Biochemist: The target is an immunity protein 63 domain-containing protein from Chloroflexota: MMLTLSEIEARVNQLAQKIGAPQNILPTYGYSEQSARPHVEVSSVAYSYVIAERGQELSRYETFDLDELFYRIFADVTFELSIKYELTHRIKIQDSRSIHFQRQVELLSMLSPAWAERESQEHEEILKRYPFDDSASI

The starting design is a 77-residue minibinder: MSEEQEEILHMIFELVLEGEAEEAKRVVEELRREGVLSEELADAVARAMNDYLNYGYSPYLFFKRLRVAFEVLYEEQ

Folding the sequences together gives this model.
Amino acid sequence: MMLTLSEIEARVNQLAQKIGAPQNILPTYGYSEQSARPHVEVSSVAYSYVIAERGQELSRYETFDLDELFYRIFADVTFELSIKYELTHRIKIQDSRSIHFQRQVELLSMLSPAWAERESQEHEEILKRYPFDDSASI
Amino acid sequence: MSEEQEEILHMIFELVLEGEAEEAKRVVEELRREGVLSEELADAVARAMNDYLNYGYSPYLFFKRLRVAFEVLYEEQ
């Protein structure tokens, strides 16, 4: 049985409070602002996490697994918070990923150790392919 | 975000997604030189482009980094 949009919203708000996430970076429910702010859709068979902007769909992820849905939502929320943190705590000659990767995992760990571990493993795979480069710039 | 910021953000995003990364870099440099983008914002935008092009970030995460950079660092001066 799928959760309703109302129930999803309530759960997201509870989790957001734990990490101090403001309302404007949480998804909308059942509609798109067309601003790249994600929105959640629910059907009889799936939850959809959708990103649309100016009439164009940038991304769509579908799952029947509620934990997967919340992980996707909070991976995005913590990413945005981690980028904001990185931009206000920049070390000019340091690879920005060293800051926002660490911050994102810290925030996720306040919600779920499993989500934090999952995200940390994703970061490790990225770093194996693209090691830190503190001199990287365009 | 102002209407001007939105247009700049989308111009950069679309250029990069369409494979016009060199043009996007030139546009960022021009906007920096003209004072439309501060040094700090131009650097953040360049970093976001680099990470998308070279570090496997998705188009969505690239867009989000651009939006956050403009929201946090854009100043009217």

Where do they meet?

Structural biologist: The binder's fourth helix lies along target Asp76, Phe79, Glu80, Ile83, Lys84 and Leu87. The loop before it reaches target Arg97, His100 and Tyr130, and the first helix meets target Glu53 and Arg54. All structures and outcomes here are computed predictions about the interface, not measurements.

Biochemist: Do phenylalanine in place of the binder's His10 and arginine in place of its Phe63 undermine the starting design?

Structural biologist: No, they are predicted to build on it. Phe10, in the first helix, still rests against target Glu53 and Arg54, without histidine's hydrogen bonds. Arg63, in the fourth, keeps touching target Ala36, bonds to the Ser35 backbone and forms a salt bridge with Glu53. A positive charge plausibly suits that acid better than a ring, though neither change is isolated. This becomes the baseline.

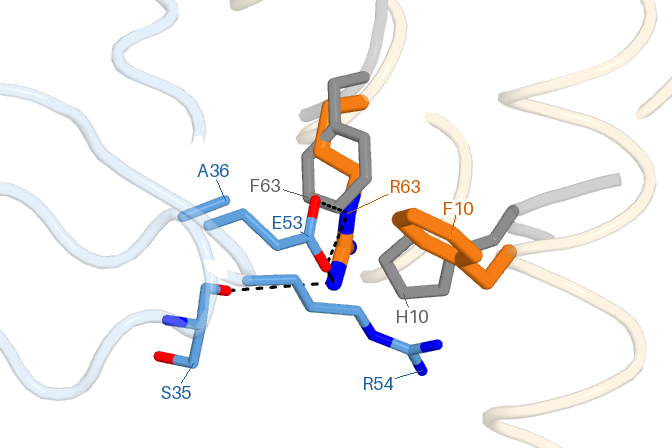
Phe10 and Arg63 by target Ser35, Ala36, Glu53 and Arg54, with old side chains gray, new ones orange and target residues blue. Throughout, dashed lines are the polar contacts of just the one model drawn; some don't hold up in repeat predictions, and the text doesn't count them.

Biochemist: How does predicted affinity respond to glutamine in place of Asp51, tyrosine in place of Asn54, tryptophan in place of Lys64 and glutamate in place of Val68?

Structural biologist: It falls steeply, and the binder can't be placed reliably. Positions 51 and 54 only grazed the target, but Lys64 paired with target Glu80, and Val68 nestled against Glu80, Ile83 and Lys84. Added bulk and an acid beside Glu80 may be responsible.

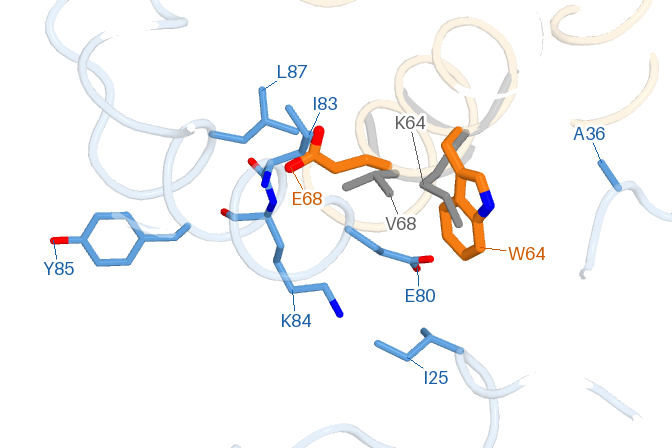
Trp64 and Glu68 laid onto the earlier pose, near target Glu80, Ile83 and Lys84.

Biochemist: Gain, loss or neither from asparagine in place of Ala46 and aspartate in place of Gly56?

Structural biologist: Neither, as predicted. Position 46 makes no steady contact. Asp56, in the loop, gains a salt bridge to target Arg129 and a hydrogen bond to Tyr130, but neighbouring Tyr57 loses packing against target Arg97 and His100, perhaps cancelling the benefit.

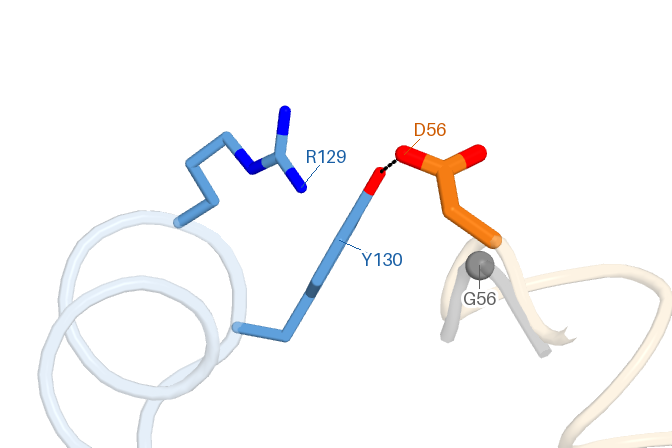
Asp56 beside target Arg129 and Tyr130.

Biochemist: Do histidine in place of Tyr60 and glutamine in place of Leu61 weaken the baseline?

Structural biologist: No, they improve it in the prediction, and both carry forward. Like tyrosine, His60 touches target Ile51 and hydrogen-bonds to Asp76; like leucine, Gln61 lies against target Phe79. Binder Glu6 no longer sits near the like-charged target Glu53, but the contacts don't clearly explain the gain.

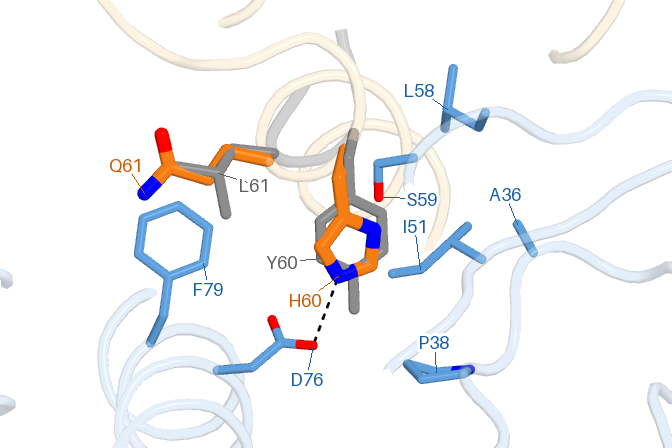
His60 and Gln61 near target Ile51, Asp76 and Phe79.

Biochemist: Describe predicted affinity with tryptophan in place of Phe10, leucine in place of Asn54, and tyrosine in place of both Arg63 and Ala69.

Structural biologist: It falls. Trp10 and Leu54 keep their predecessors' contacts, and Tyr69 reaches target Leu87 and Arg90. However, Tyr63 gives up the salt bridge to target Glu53, and packing on target Leu58, Phe79 and Tyr130 thins. Those losses may outweigh the additions.

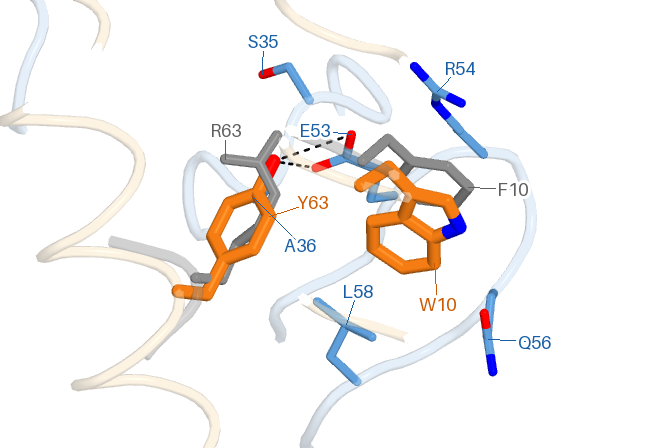
Trp10 and Tyr63 near target Ala36, Glu53 and Arg54.

Biochemist: Gain or loss from valine in place of Asp43, leucine in place of Arg47, tyrosine in place of Arg63 and methionine in place of Arg65?

Structural biologist: A large predicted loss. Val43 makes no steady contact, Leu47 trades an awkward proximity to target Arg90 for packing on Ile138, and Met65 still covers target Phe79 and Ile83. The likelier costs are two broken salt bridges, from position 63 to target Glu53 and from Lys64 to target Asp76.

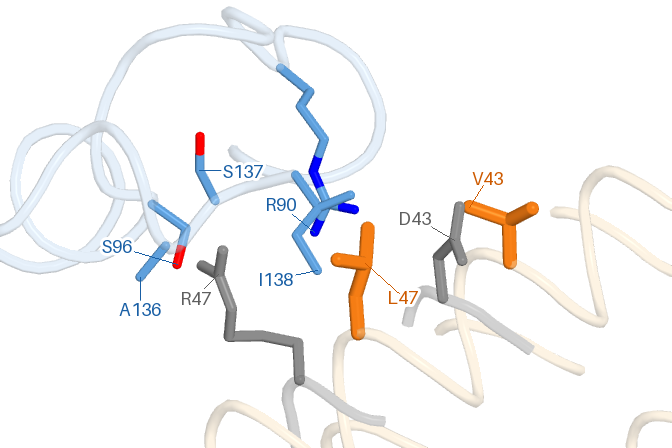
Leu47 and Val43 near target Arg90 and Ile138.

Biochemist: Do isoleucine in place of Gln61 and tyrosine in place of Ala69 undermine the baseline?

Structural biologist: Yes, severely, by prediction. Ile61 stays on target Phe79 and Tyr69 adds packing on Ile83 and Leu87, while Lys64 loses its bridge to target Asp76. Both variants with Tyr69 fare worse, so its bulk may disturb how the helix sits.

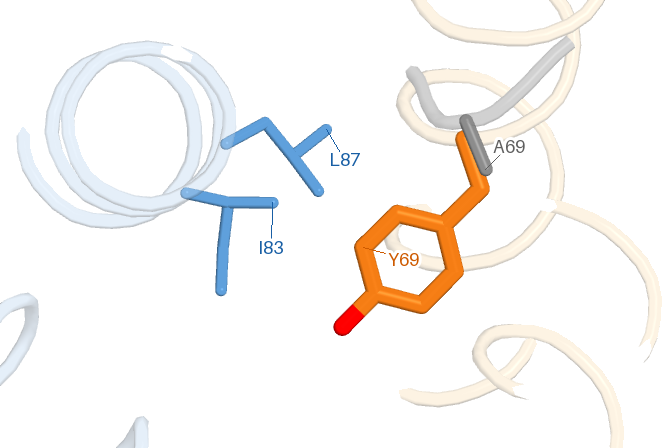
Tyr69 against target Ile83 and Leu87.

Biochemist: What happens to predicted affinity with threonine in place of Lys64 and alanine in place of Val68?

Structural biologist: It holds steady. Thr64 forfeits salt bridges to target Asp76 and Glu80 but keeps packing on Phe79 and Glu80. Ala68 retains target Ile83 and Lys84, and binder Glu71 pairs with Lys84, possibly compensating. So lysine's bridges seem dispensable, which weakens them as an explanation for earlier losses.

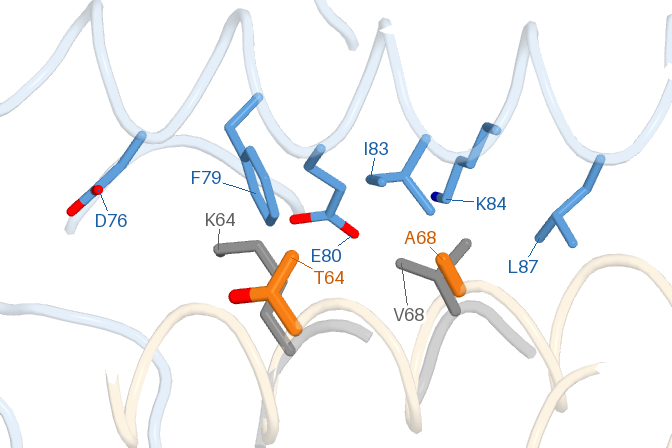
Thr64 and Ala68 along target Phe79, Glu80, Ile83 and Lys84.

Biochemist: Gain or loss from aspartate in place of Gly56 together with alanine in place of Val68?

Structural biologist: A predicted loss, although each has appeared in a neutral variant. Asp56 again pairs with target Arg129, but Ala68 now keeps only target Lys84, losing Glu80 and Ile83, and Lys64 also packs less on Glu80. Thinner coverage of that helix may be the cost.

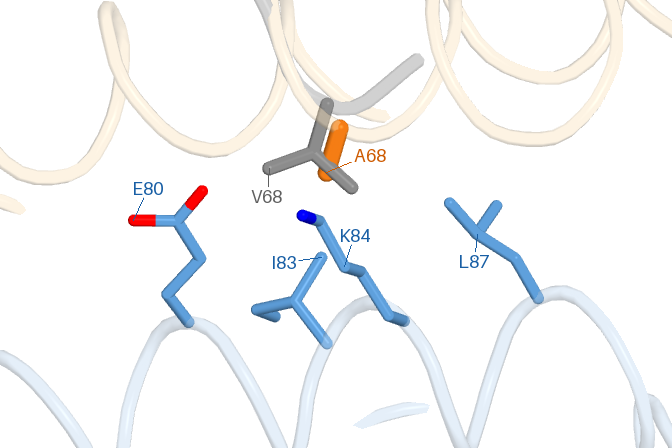
Ala68 facing target Glu80, Ile83, Lys84 and Leu87.

Biochemist: Do asparagine in place of Arg47 and methionine in place of Gln61 set the baseline back?

Structural biologist: No, the variant is predicted to keep pace. Asn47, in the third helix, removes a positive charge near target Arg90 and bonds to the Ile138 backbone, while Met61 stays on target Phe79. That repulsion apparently costs little.

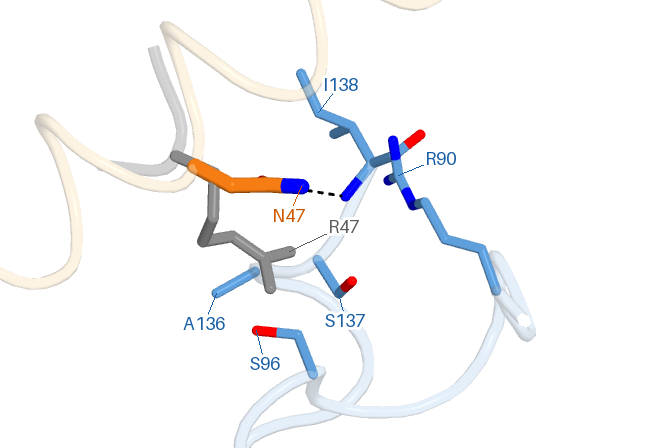
Asn47 near target Arg90 and Ile138.

Biochemist: How does predicted affinity move with tyrosine in place of Arg63 and arginine in place of Lys64?

Structural biologist: It drops sharply. Tyr63 offers target Glu53 a hydrogen bond instead of a salt bridge. Arg64 reaches target Pro38 and pairs with Glu80 but not Asp76, while binder Arg67 loses its own bridge to Glu80. Every variant with Tyr63 has lost ground, suggesting arginine matters there, though other changes always accompany it.

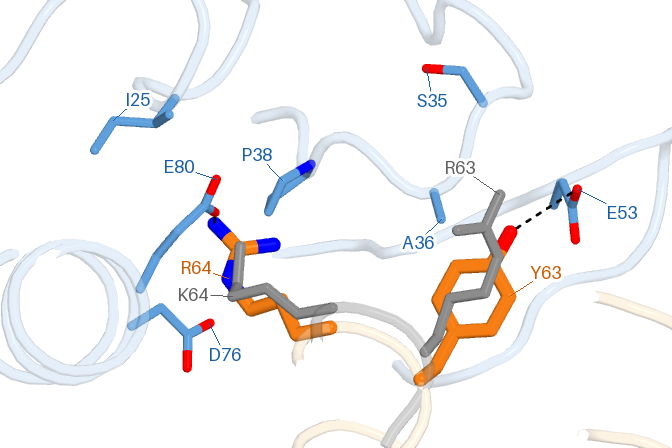
Tyr63 and Arg64 near target Pro38, Glu53, Asp76 and Glu80.

Biochemist: Gain or loss from tyrosine in place of Phe13 and valine in place of Asp43?

Structural biologist: No predicted difference. Tyr13 only brushes target Leu58, where phenylalanine packed, and Val43 loses a glancing touch on target Ile138. Both positions look peripheral.

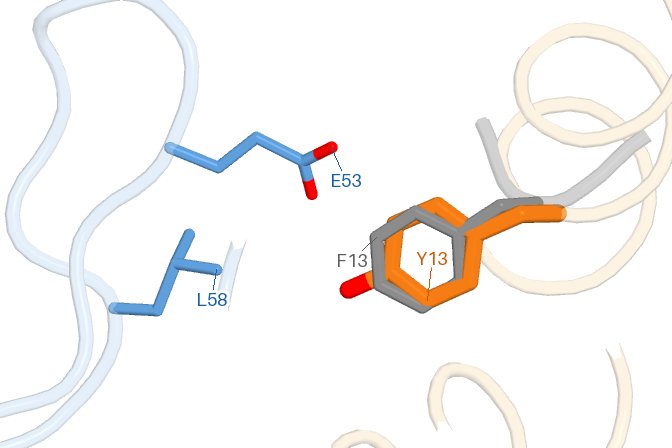
Tyr13 near target Glu53 and Leu58.

Biochemist: Is the baseline undermined by asparagine in place of Ala46, leucine in place of Asp51, threonine in place of Lys64 and methionine in place of Arg65?

Structural biologist: No, they are predicted to build on it, and all four carry forward. Leu51 packs on target Arg97 and Ile138, where aspartate had no steady contact, and nearby Arg47 settles against target Arg90, Ser137 and Ile138. Thr64 sheds lysine's bridges but stays packed, Met65 offers target Phe79 and Ile83 an uncharged chain, and Asn46 stays clear. Extra nonpolar contact is a plausible reason, but the credit can't be divided.

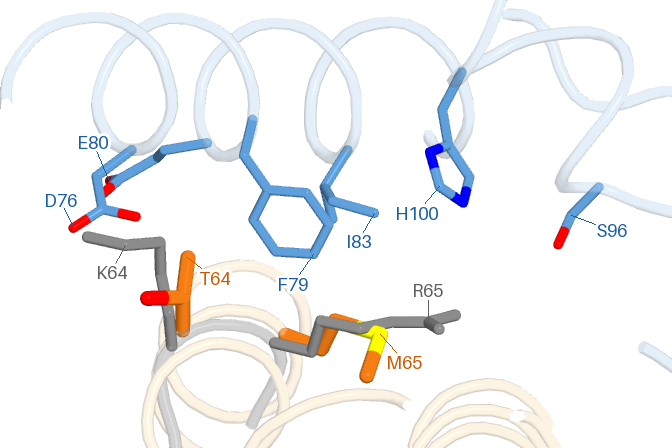
Thr64 and Met65 by target Phe79, Glu80 and Ile83.

Biochemist: Describe predicted affinity with lysine in place of Leu51, alanine in place of His60, and isoleucine in place of both Val72 and Leu73.

Structural biologist: It holds steady. Lys51 keeps target Ile138 and bonds to Ser96. Ala60 loses the hydrogen bond to target Asp76 and most packing, Ile72 slips off target Lys84 and Leu87, and position 73 remains marginal. The contacts don't explain such tolerance.

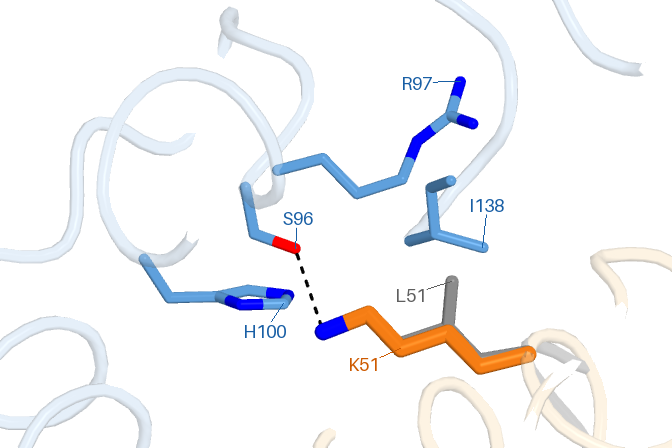
Lys51 near target Ser96, Arg97 and Ile138.

Biochemist: Gain or loss from tyrosine in place of Phe10, histidine in place of Phe13, proline in place of Ser58 and leucine in place of Gln61?

Structural biologist: Neither is predicted. The new rings keep the old contacts with target Glu53, Arg54 and Leu58, Pro58 has no steady partner, and Leu61 lies on target Phe79. Glutamine therefore seems inessential.

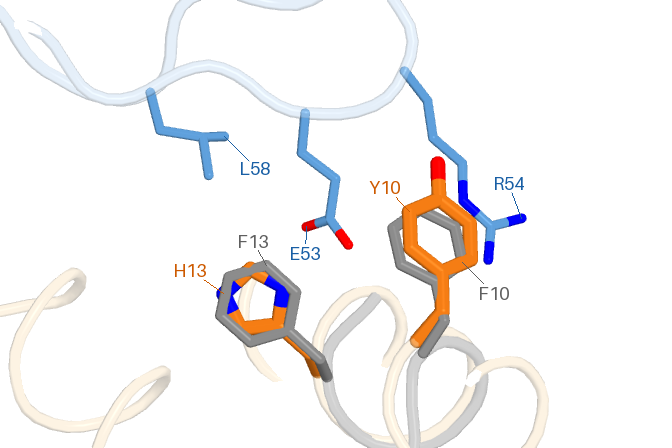
Tyr10 and His13 against target Glu53, Arg54 and Leu58.

Biochemist: Do tyrosine in place of Phe13 and phenylalanine in place of Met65 erode the baseline?

Structural biologist: No, they keep pace in the prediction. Tyr13 again only skims target Leu58, Phe65 keeps target Ile83 without Phe79, and His60 loses its hold on target Asp76. These contacts appear to have some slack.

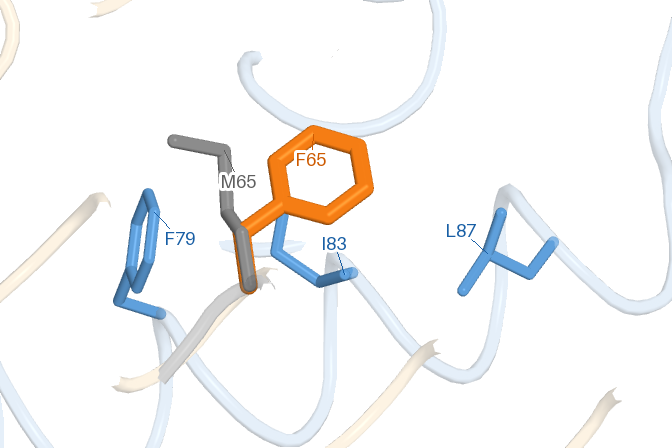
Phe65 near target Phe79, Ile83 and Leu87.

Biochemist: And predicted affinity with phenylalanine in place of His60 and glutamate in place of Gln61?

Structural biologist: It stays level. Phe60 covers target Pro38, Ile51 and Asp76 without histidine's hydrogen bond, again suggesting that bond is optional. Glu61 still touches target Phe79.

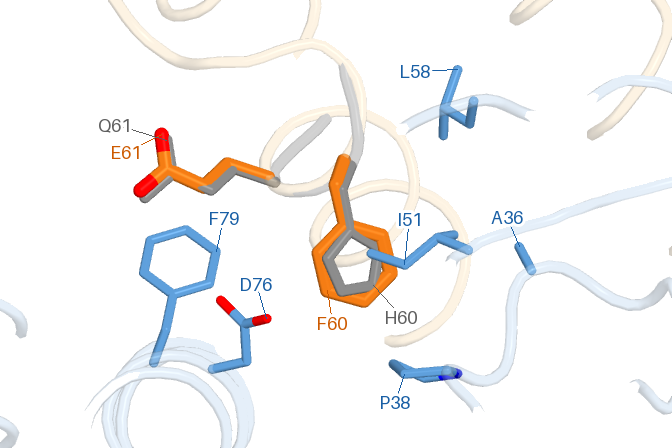
Phe60 and Glu61 near target Pro38, Ile51, Asp76 and Phe79.

Biochemist: Which design is best overall?

Structural biologist: The baseline carrying Phe10, Asn46, Leu51, His60, Gln61, Arg63, Thr64 and Met65. It is predicted to bind far better than the start, with a confidently modelled interface: MSEEQEEILFMIFELVLEGEAEEAKRVVEELRREGVLSEELADAVNRAMNLYLNYGYSPHQFRTMLRVAFEVLYEEQ

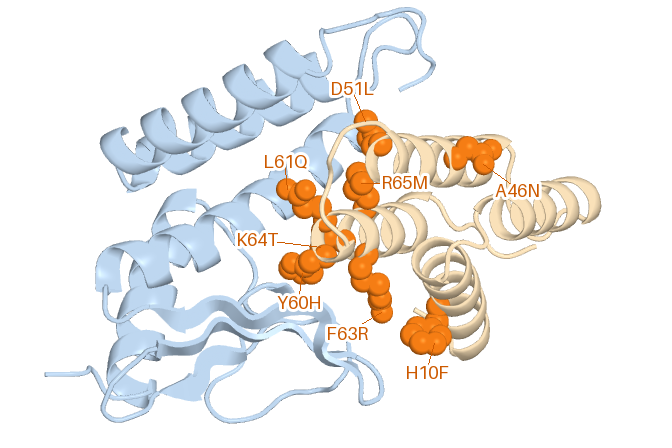
The final complex, target pale blue and binder pale orange, with side chains that differ from the start as orange spheres.

Biochemist: So what does this target want?

Structural biologist: The predictions favor arginine at binder position 63, paired with target Glu53, and close packing along target Phe79 to Leu87: compact threonine at 64, a nonpolar chain at 65 and valine at 68. They favor leucine or lysine at 51, reaching target Ile138, and an aromatic ring at 10. Tyr55 and Tyr57 cover target Arg97, though neither is varied. Positions 13, 60 and 61 accept several kinds of side chain.

Although these changes never appear alone, the predictions argue against tyrosine at 63 or 69, tryptophan or arginine at 64, and an acid at 68, beside target Glu80.